Client: The target is a YciI family protein from an unclassified Georgenia, possibly just one domain of it: MAMRVLLQYLAGEVPEAERADNVAALWAWVDDLAARPEHVLTVAVGEGVRVSADGVGPAAGSVFGVSVVDVADLDAATALVRDWPELAYGGAVDARPELVR

The starting binder is a nanobody: QVQLQESGGGLVQPGGSLRLSCAASGSFDKILGMGWYRQTPGNQRELVATIFSGGGTNYADSLKGRFTISRENAENTVYLQMNSLKPEDTAIYYCKYLVYFVDRPPTIYWGQGTQVTVSS

Predicted structure:
Amino acid sequence: MAMRVLLQYLAGEVPEAERADNVAALWAWVDDLAARPEHVLTVAVGEGVRVSADGVGPAAGSVFGVSVVDVADLDAATALVRDWPELAYGGAVDARPELVR
Amino acid sequence: QVQLQESGGGLVQPGGSLRLSCAASGSFDKILGMGWYRQTPGNQRELVATIFSGGGTNYADSLKGRFTISRENAENTVYLQMNSLKPEDTAIYYCKYLVYFVDRPPTIYWGQGTQVTVSS
Repeated sequence: MAMRVLLQYLAGEVPEAERADNVAALWAWVDDLAARPEHVLTVAVGEGVRVSADGVGPAAGSVFGVSVVDVADLDAATALVRDWPELAYGGAVDARPELVR
Repeated sequence: QVQLQESGGGLVQPGGSLRLSCAASGSFDKILGMGWYRQTPGNQRELVATIFSGGGTNYADSLKGRFTISRENAENTVYLQMNSLKPEDTAIYYCKYLVYFVDRPPTIYWGQGTQVTVSS
């Protein structure tokens, strides 16, 4: 049985001098992930907006990208992201399974 | 528990060449990236070059063509071939490894630095 999992990439604390190299490492990592049969899509995102009952303001949080993968279980999903480079800077990846109708 | 050993620095005349090496030893599961930074007094470290586990490279734009990064996977060693050296290349060169462990997050290790001096 396969499950679809959303991976949310949360920013760490990357020193200014290392930012460009870290971005290159992240894209190299995404390229490797995208070559895998489990990969469905990856989207890098910029800062966003929040729409709420109070109107439109800046989005909160540190998400700067997402991937969707098809895997056997959550353990397989976490195995795919254990070597995500921004973990070295205190970043994180949230893996959330799709709710099936 | 990773140790980095740098070598190959020293004094060289303008136009000369040097080859830096940095070997990783210790306990780890995978090397995700290996690279070189350099630093002059009063300035931030700057990227020189990185090579990633998949073979991709990233170079500082001004150094591409004169400097070449390469690796030897069997010995966990990264090399920087520096050609056509100029006085402005004088700096302390640091190797940087991004290392994966199955039981903890990826971790960055820095070498202690090796001096490269380009002077007549």

Where do they meet?

Consultant: At a mostly helical site on the target. One stretch offers acidic Glu18 and Asp21 among small alanines, and another runs from Arg82 to Tyr89. The nanobody uses all three CDR loops and some framework. Numbering is sequential along each chain, with no antibody scheme. All structures and effects here are computed, not measured.

Client: Each mutant is compared with the parent, the best design so far. Does T50R+P106Y lose or gain affinity?

Consultant: It loses a great deal of predicted affinity. In the parent, Thr50 in CDR2 hydrogen-bonds to target Asp21, and Pro106 in CDR3 rests against target Asp83 and Leu87. The mutant cannot be placed reliably. Both replacements are bulkier and may crowd the interface, but either could be responsible.

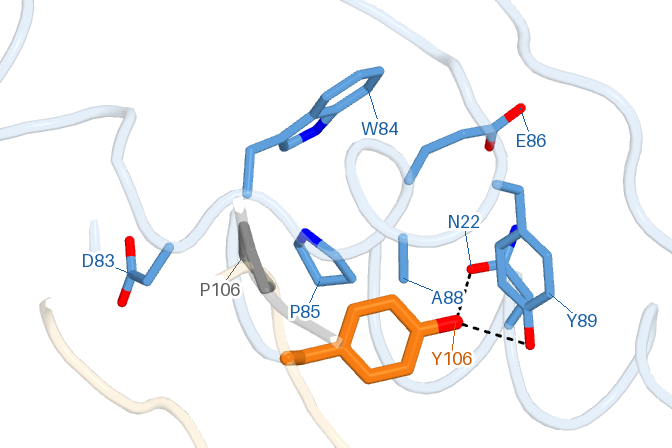
P106Y near target Asp83, Pro85 and Ala88, with the old side chain gray, the new one orange and target residues blue. Here and below, any dashes link polar atoms that lie close in one sampled model; the discussion ignores those that don't recur across predictions.

Client: Predict the consequence of N58Q+L98I for target engagement.

Consultant: Probably much weaker engagement. Asn58 in CDR2 lies against target Ala24, and Leu98 in CDR3 against target Pro85. Glutamine adds length and isoleucine moves a branch toward the backbone. Conservative as both look, no dependable binding mode emerges, and the contacts don't say why.

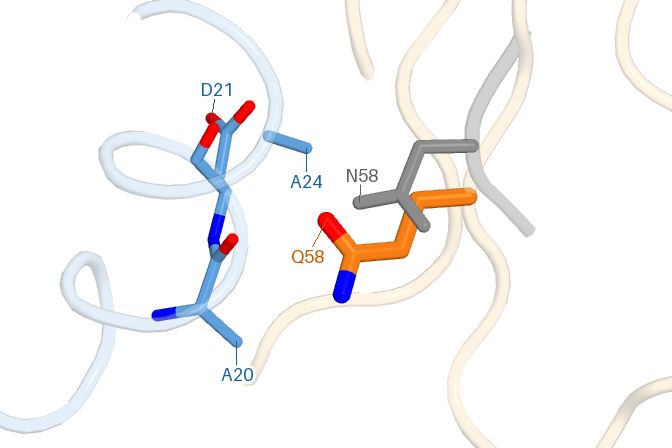
N58Q beside target Ala20, Asp21 and Ala24.

Client: How does L32Q+P106K change binding?

Consultant: It is predicted to erode binding severely. Leu32 in CDR1 and Pro106 both lean on target Asp83. Lysine might seem a good partner for that acid, yet the complex becomes uncertain. Trading two nonpolar side chains for flexible, polar ones may cost the fit.

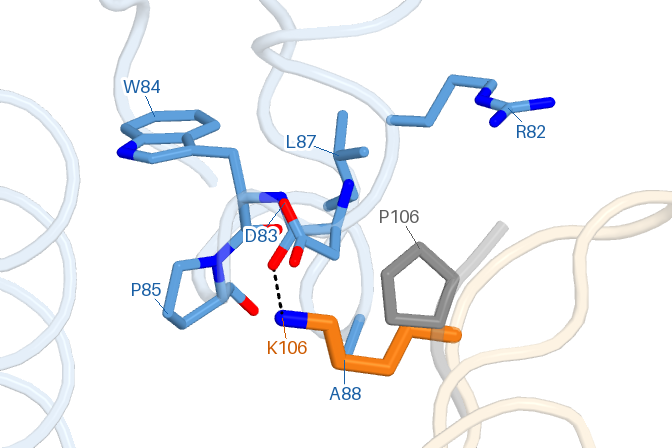
P106K near target Arg82, Asp83 and Leu87.

Client: Give me a call on Y100H+I108T: keep, cut, or indifferent?

Consultant: Cut; predicted binding worsens. In CDR3, Tyr100 covers target Arg82 and Asp83, whereas histidine reaches only Asp83. Ile108 nestles against target Ala88 and Tyr89, which threonine merely grazes. Both edits shrink the contact surface, a plausible cause of the loss.

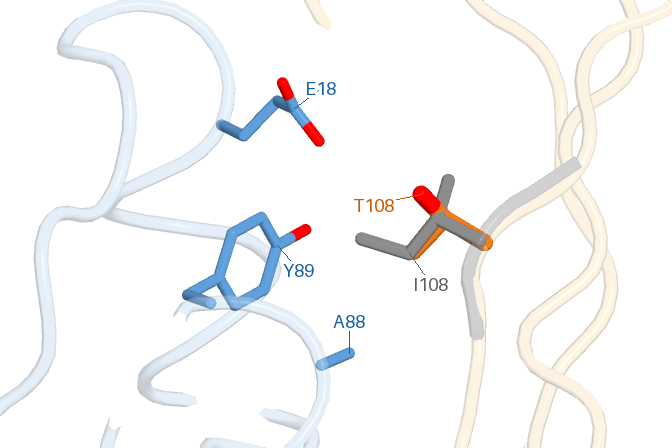
I108T with target Glu18, Ala88 and Tyr89.

Client: Does D29V+T107K gain or lose affinity against the parent?

Consultant: It loses affinity in the prediction. Position 29 in CDR1 makes no lasting contact as aspartate or valine, and position 107 in CDR3 only brushes target Ala88 as threonine or lysine. The contacts leave this loss unexplained.

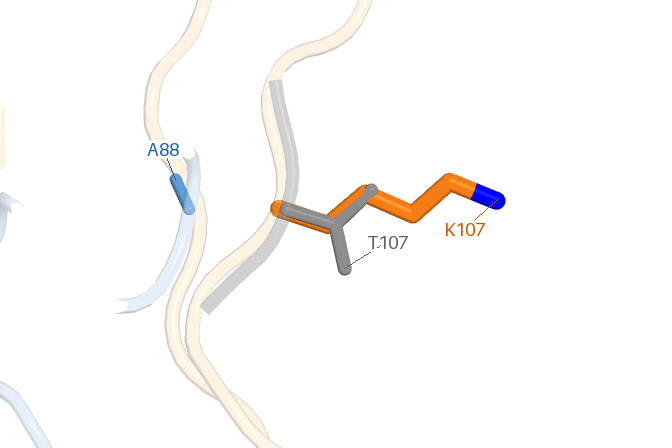
T107K beside target Ala88.

Client: What should K96W+Y100R do to engagement?

Consultant: Probably weaken it sharply. Lys96 in CDR3 forms salt bridges with target Glu18 and Asp21 and a hydrogen bond with target Tyr89. Tryptophan cannot supply that charge, while Arg100 would put a positive group near target Arg82. Either might explain why no credible complex forms.

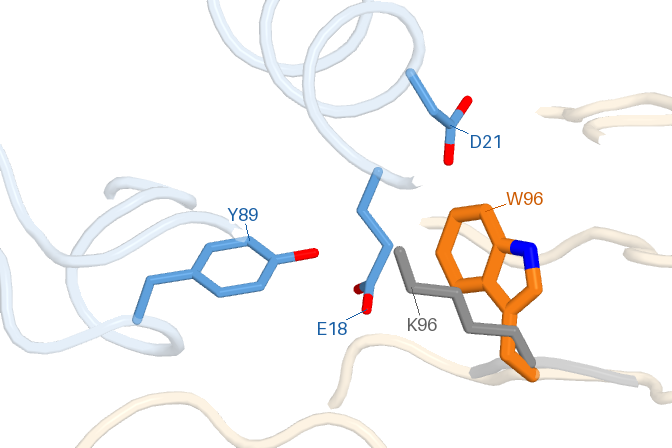
K96W laid onto the parent's pose, with target Glu18, Asp21 and Tyr89.

Client: How does V102D affect binding?

Consultant: It leaves predicted binding about as is. Val102 in CDR3 only skims target Arg82, and so does aspartate. An acid near an arginine doesn't guarantee a salt bridge, and none appears. The parent stays.

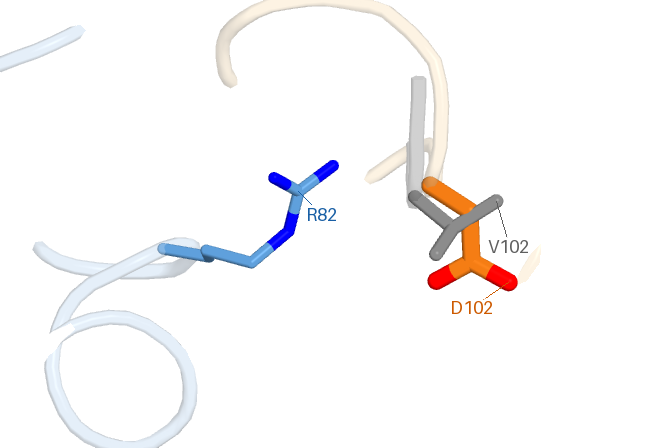
V102D beside target Arg82.

Client: Keep, cut, or indifferent on L32V+T50S?

Consultant: Indifferent; computed binding is flat, so neither edit carries forward. Ser50 retains the hydrogen bond to target Asp21 but gives up threonine's snug contact. Val32 only brushes target Asp83 and Pro85. A little trimming seems tolerable here, perhaps because the hydroxyl survives.

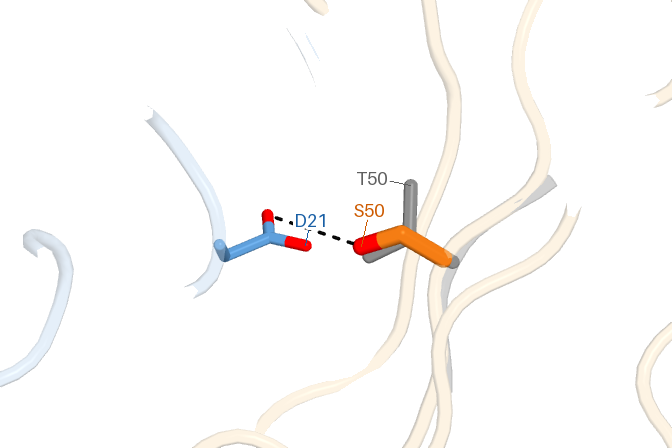
T50S beside target Asp21.

Client: Is N58W+V102E a loss or a gain in affinity?

Consultant: A predicted gain, and this becomes the parent. Asn58 touches target Ala24, while tryptophan spreads across Ala20 as well, and the binder's framework Leu47 also picks up Ala20. Small alanines leave room for a broad ring to lie along a helix. Glu102 still only skims target Arg82, so I suspect the tryptophan, though neither edit is tested alone.

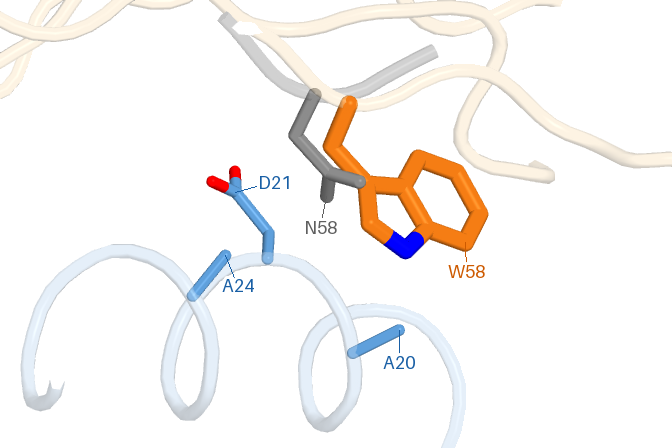
N58W with target Ala20, Asp21 and Ala24.

Client: What do you predict for engagement with K96I?

Consultant: Probably far weaker engagement. Isoleucine can make neither the salt bridges to target Glu18 and Asp21 nor the hydrogen bond to target Tyr89, and the nanobody no longer finds a clear position. This single edit isolates Lys96, suggesting that those acids need its positive charge.

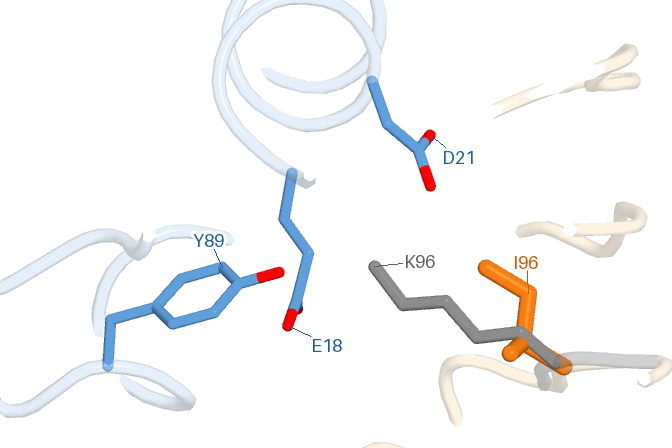
K96I overlaid on the parent's pose, with target Glu18, Asp21 and Tyr89.

Client: Explain how G56R+P105G changes binding.

Consultant: It boosts predicted binding, and both edits join the parent. Gly56 in CDR2 has no regular contact, but arginine lies along target Ala28 and forms a salt bridge with target Asp31. In CDR3, position 105 goes from grazing target Leu87 to grazing Arg82. The bridge is the visible gain, but glycine's flexibility could also matter.

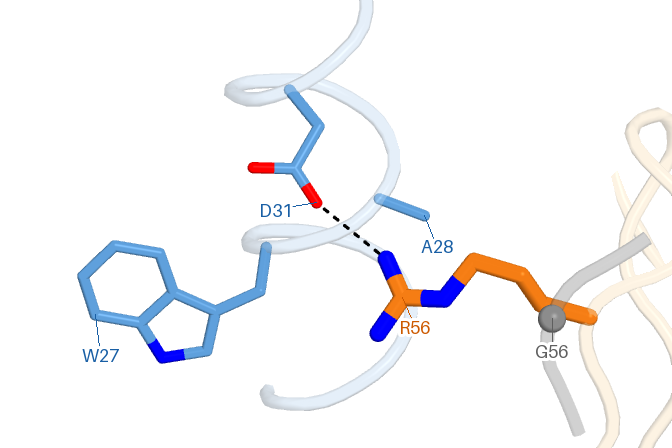
G56R with target Trp27, Ala28 and Asp31.

Client: Your call on T50E+K96R?

Consultant: Cut; predicted binding worsens drastically, leaving no trustworthy arrangement. Glu50 would set an acid against target Asp21, where threonine offers a hydrogen bond. Arg96 keeps the charge, but its larger tip may not fit among target Glu18, Asp21 and Tyr89. The pair doesn't reveal whether arginine alone would be tolerated.

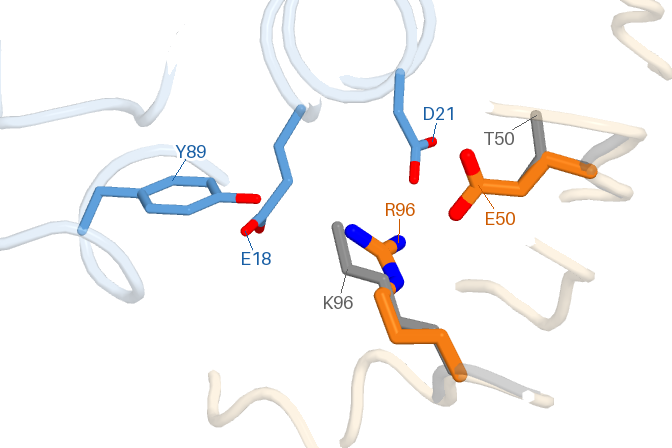
K96R and T50E laid onto the parent's pose, with target Glu18, Asp21 and Tyr89.

Client: Would F52Y lose or gain affinity?

Consultant: It gains predicted affinity and becomes the parent. Phe52 in CDR2 lies over target Ala24 and Ala25. Tyrosine keeps those, reaches Ala28, and hydrogen-bonds to both the side chain and backbone of target Asp21. The added hydroxyl probably accounts for the gain, even though binder Trp58 slips off target Ala20.

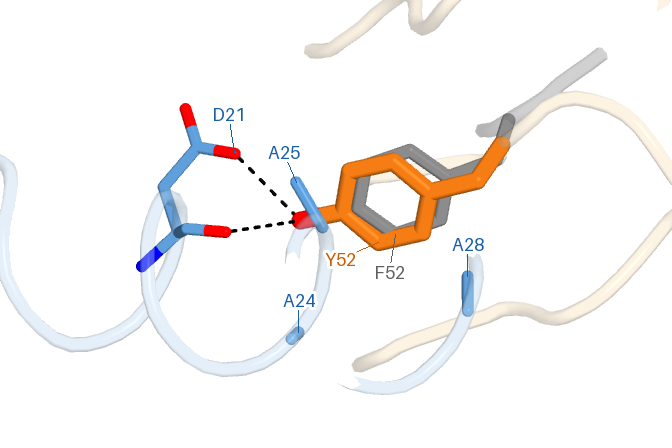
F52Y with target Asp21, Ala24, Ala25 and Ala28.

Client: What follows from R56S for engagement?

Consultant: Probably little change, so Arg56 stays. Serine loses the salt bridge to target Asp31 and hardly reaches Ala28, while binder Trp58 regains target Ala20. Either that compensates or the bridge is worth little, which cautions against crediting the earlier gain to arginine alone.

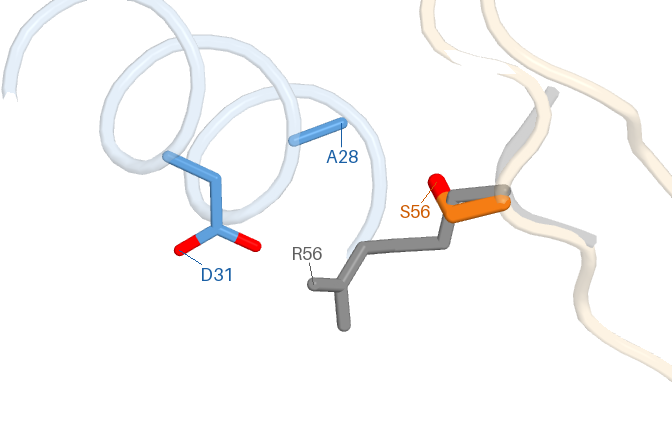
R56S beside target Ala28 and Asp31.

Client: How does Y52A+P106E alter binding?

Consultant: It erodes predicted binding badly, and the placement becomes unreliable. Alanine removes the ring covering the target's alanines, along with its hydrogen bonds to target Asp21. Glutamate brings a negative charge near target Asp83, where Pro106 fits against that residue, Leu87 and Ala88. Both are plausible culprits.

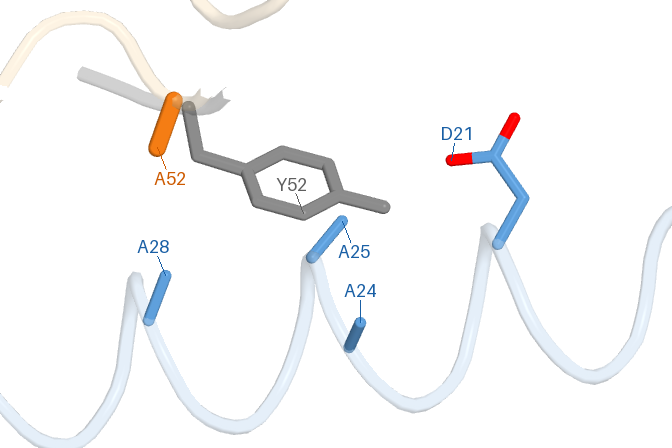
Y52A overlaid on the parent's pose, with target Asp21, Ala24, Ala25 and Ala28.

Client: Keep, cut, or indifferent on L98K?

Consultant: Cut; computed binding is far worse. Leu98 sits firmly against target Pro85, whereas lysine makes only glancing contacts with target Asn22, Ala25, Pro85, Ala88 and Tyr89. Binder Tyr37 also loses its close fit with target Asp21, and binder Tyr52 with target Ala28. A charge in this largely nonpolar spot seems to unsettle its neighbours.

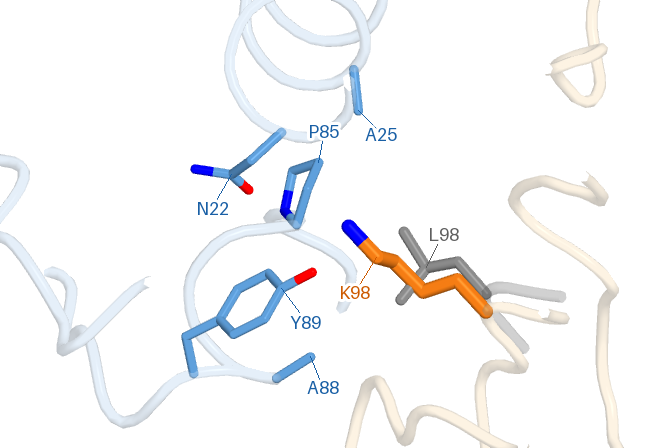
L98K among target Asn22, Ala25, Pro85, Ala88 and Tyr89.

Client: Does K30I gain or lose affinity?

Consultant: It loses heavily in predicted affinity. In this parent, Lys30 in CDR1 forms a salt bridge with target Asp83, and isoleucine makes no sustained contact. Binder Thr50 and Trp58 settle closer to target Asp21 and Ala20 respectively, but that apparently cannot replace the charge pair.

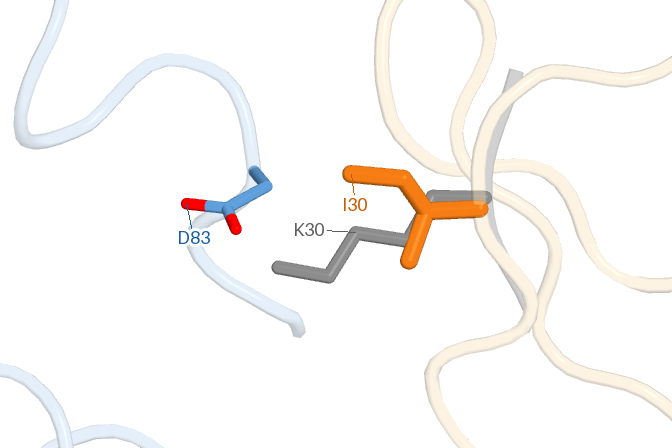
K30I beside target Asp83.

Client: Predict engagement for W58F+Y100W.

Consultant: Probably weaker engagement. Phe58 touches target Ala20 as well as Ala24. Trp100 keeps tyrosine's contacts with target Arg82 and Asp83 and adds a hydrogen bond to Arg82's backbone. Binder Thr50 fits closer to target Asp21, while binder Leu47 loses target Ala20. The contacts don't explain the decline; having more of them need not make a better design.

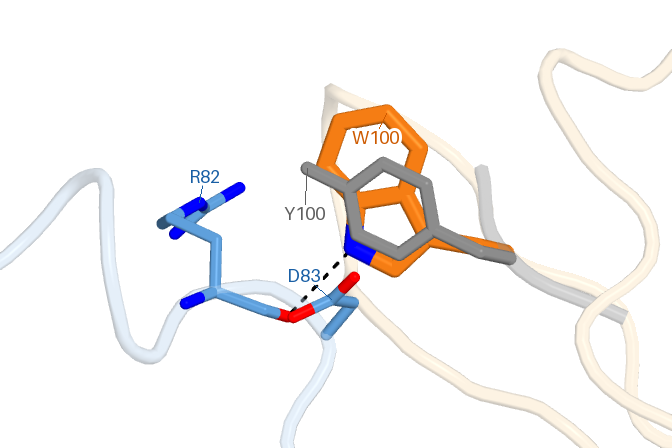
Y100W with target Arg82 and Asp83.

Client: Which design is best overall?

Consultant: The one carrying F52Y+G56R+N58W+V102E+P105G. It is predicted to bind far better than the start, with a confidently modelled interface: QVQLQESGGGLVQPGGSLRLSCAASGSFDKILGMGWYRQTPGNQRELVATIYSGGRTWYADSLKGRFTISRENAENTVYLQMNSLKPEDTAIYYCKYLVYFEDRGPTIYWGQGTQVTVSS

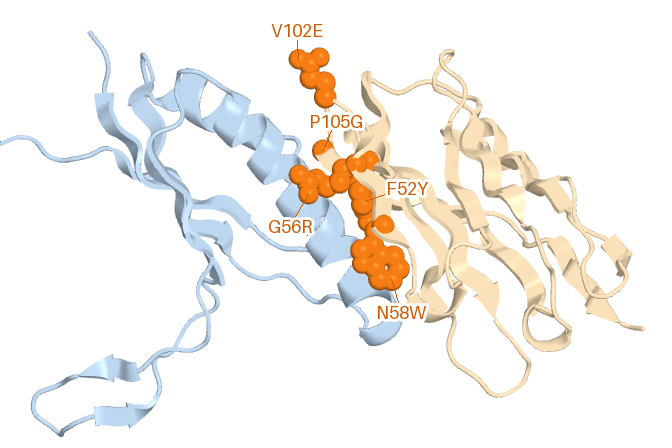
The whole final complex, target pale blue and binder pale orange, with side chains that differ from the start as orange spheres.

Client: So what does this target want from a binder?

Consultant: The predictions favor positive charges placed at its acids: Lys96 for target Glu18 and Asp21, and Lys30 for target Asp83. Arg56 reaches target Asp31 but appears dispensable.

Along the target's alanine-rich helix they favor aromatic rings: Tyr52, whose hydroxyl also engages target Asp21, and probably Trp58. A small hydroxyl-bearing residue suits binder position 50. Framework Tyr37, Leu47 and Trp110 support this side, though no mutant tests them.

Against the target's Arg82 to Tyr89 stretch, they favor nonpolar Leu98 and, on the evidence of paired edits only, retaining Tyr100, Pro106 and Ile108. Binder position 102 seems permissive.

Avoid replacing either lysine with a hydrophobic residue or putting a charge at binder position 98. Be wary, too, of large or charged side chains at binder positions 50 and 106, which appear only in paired mutants with much weaker predicted binding.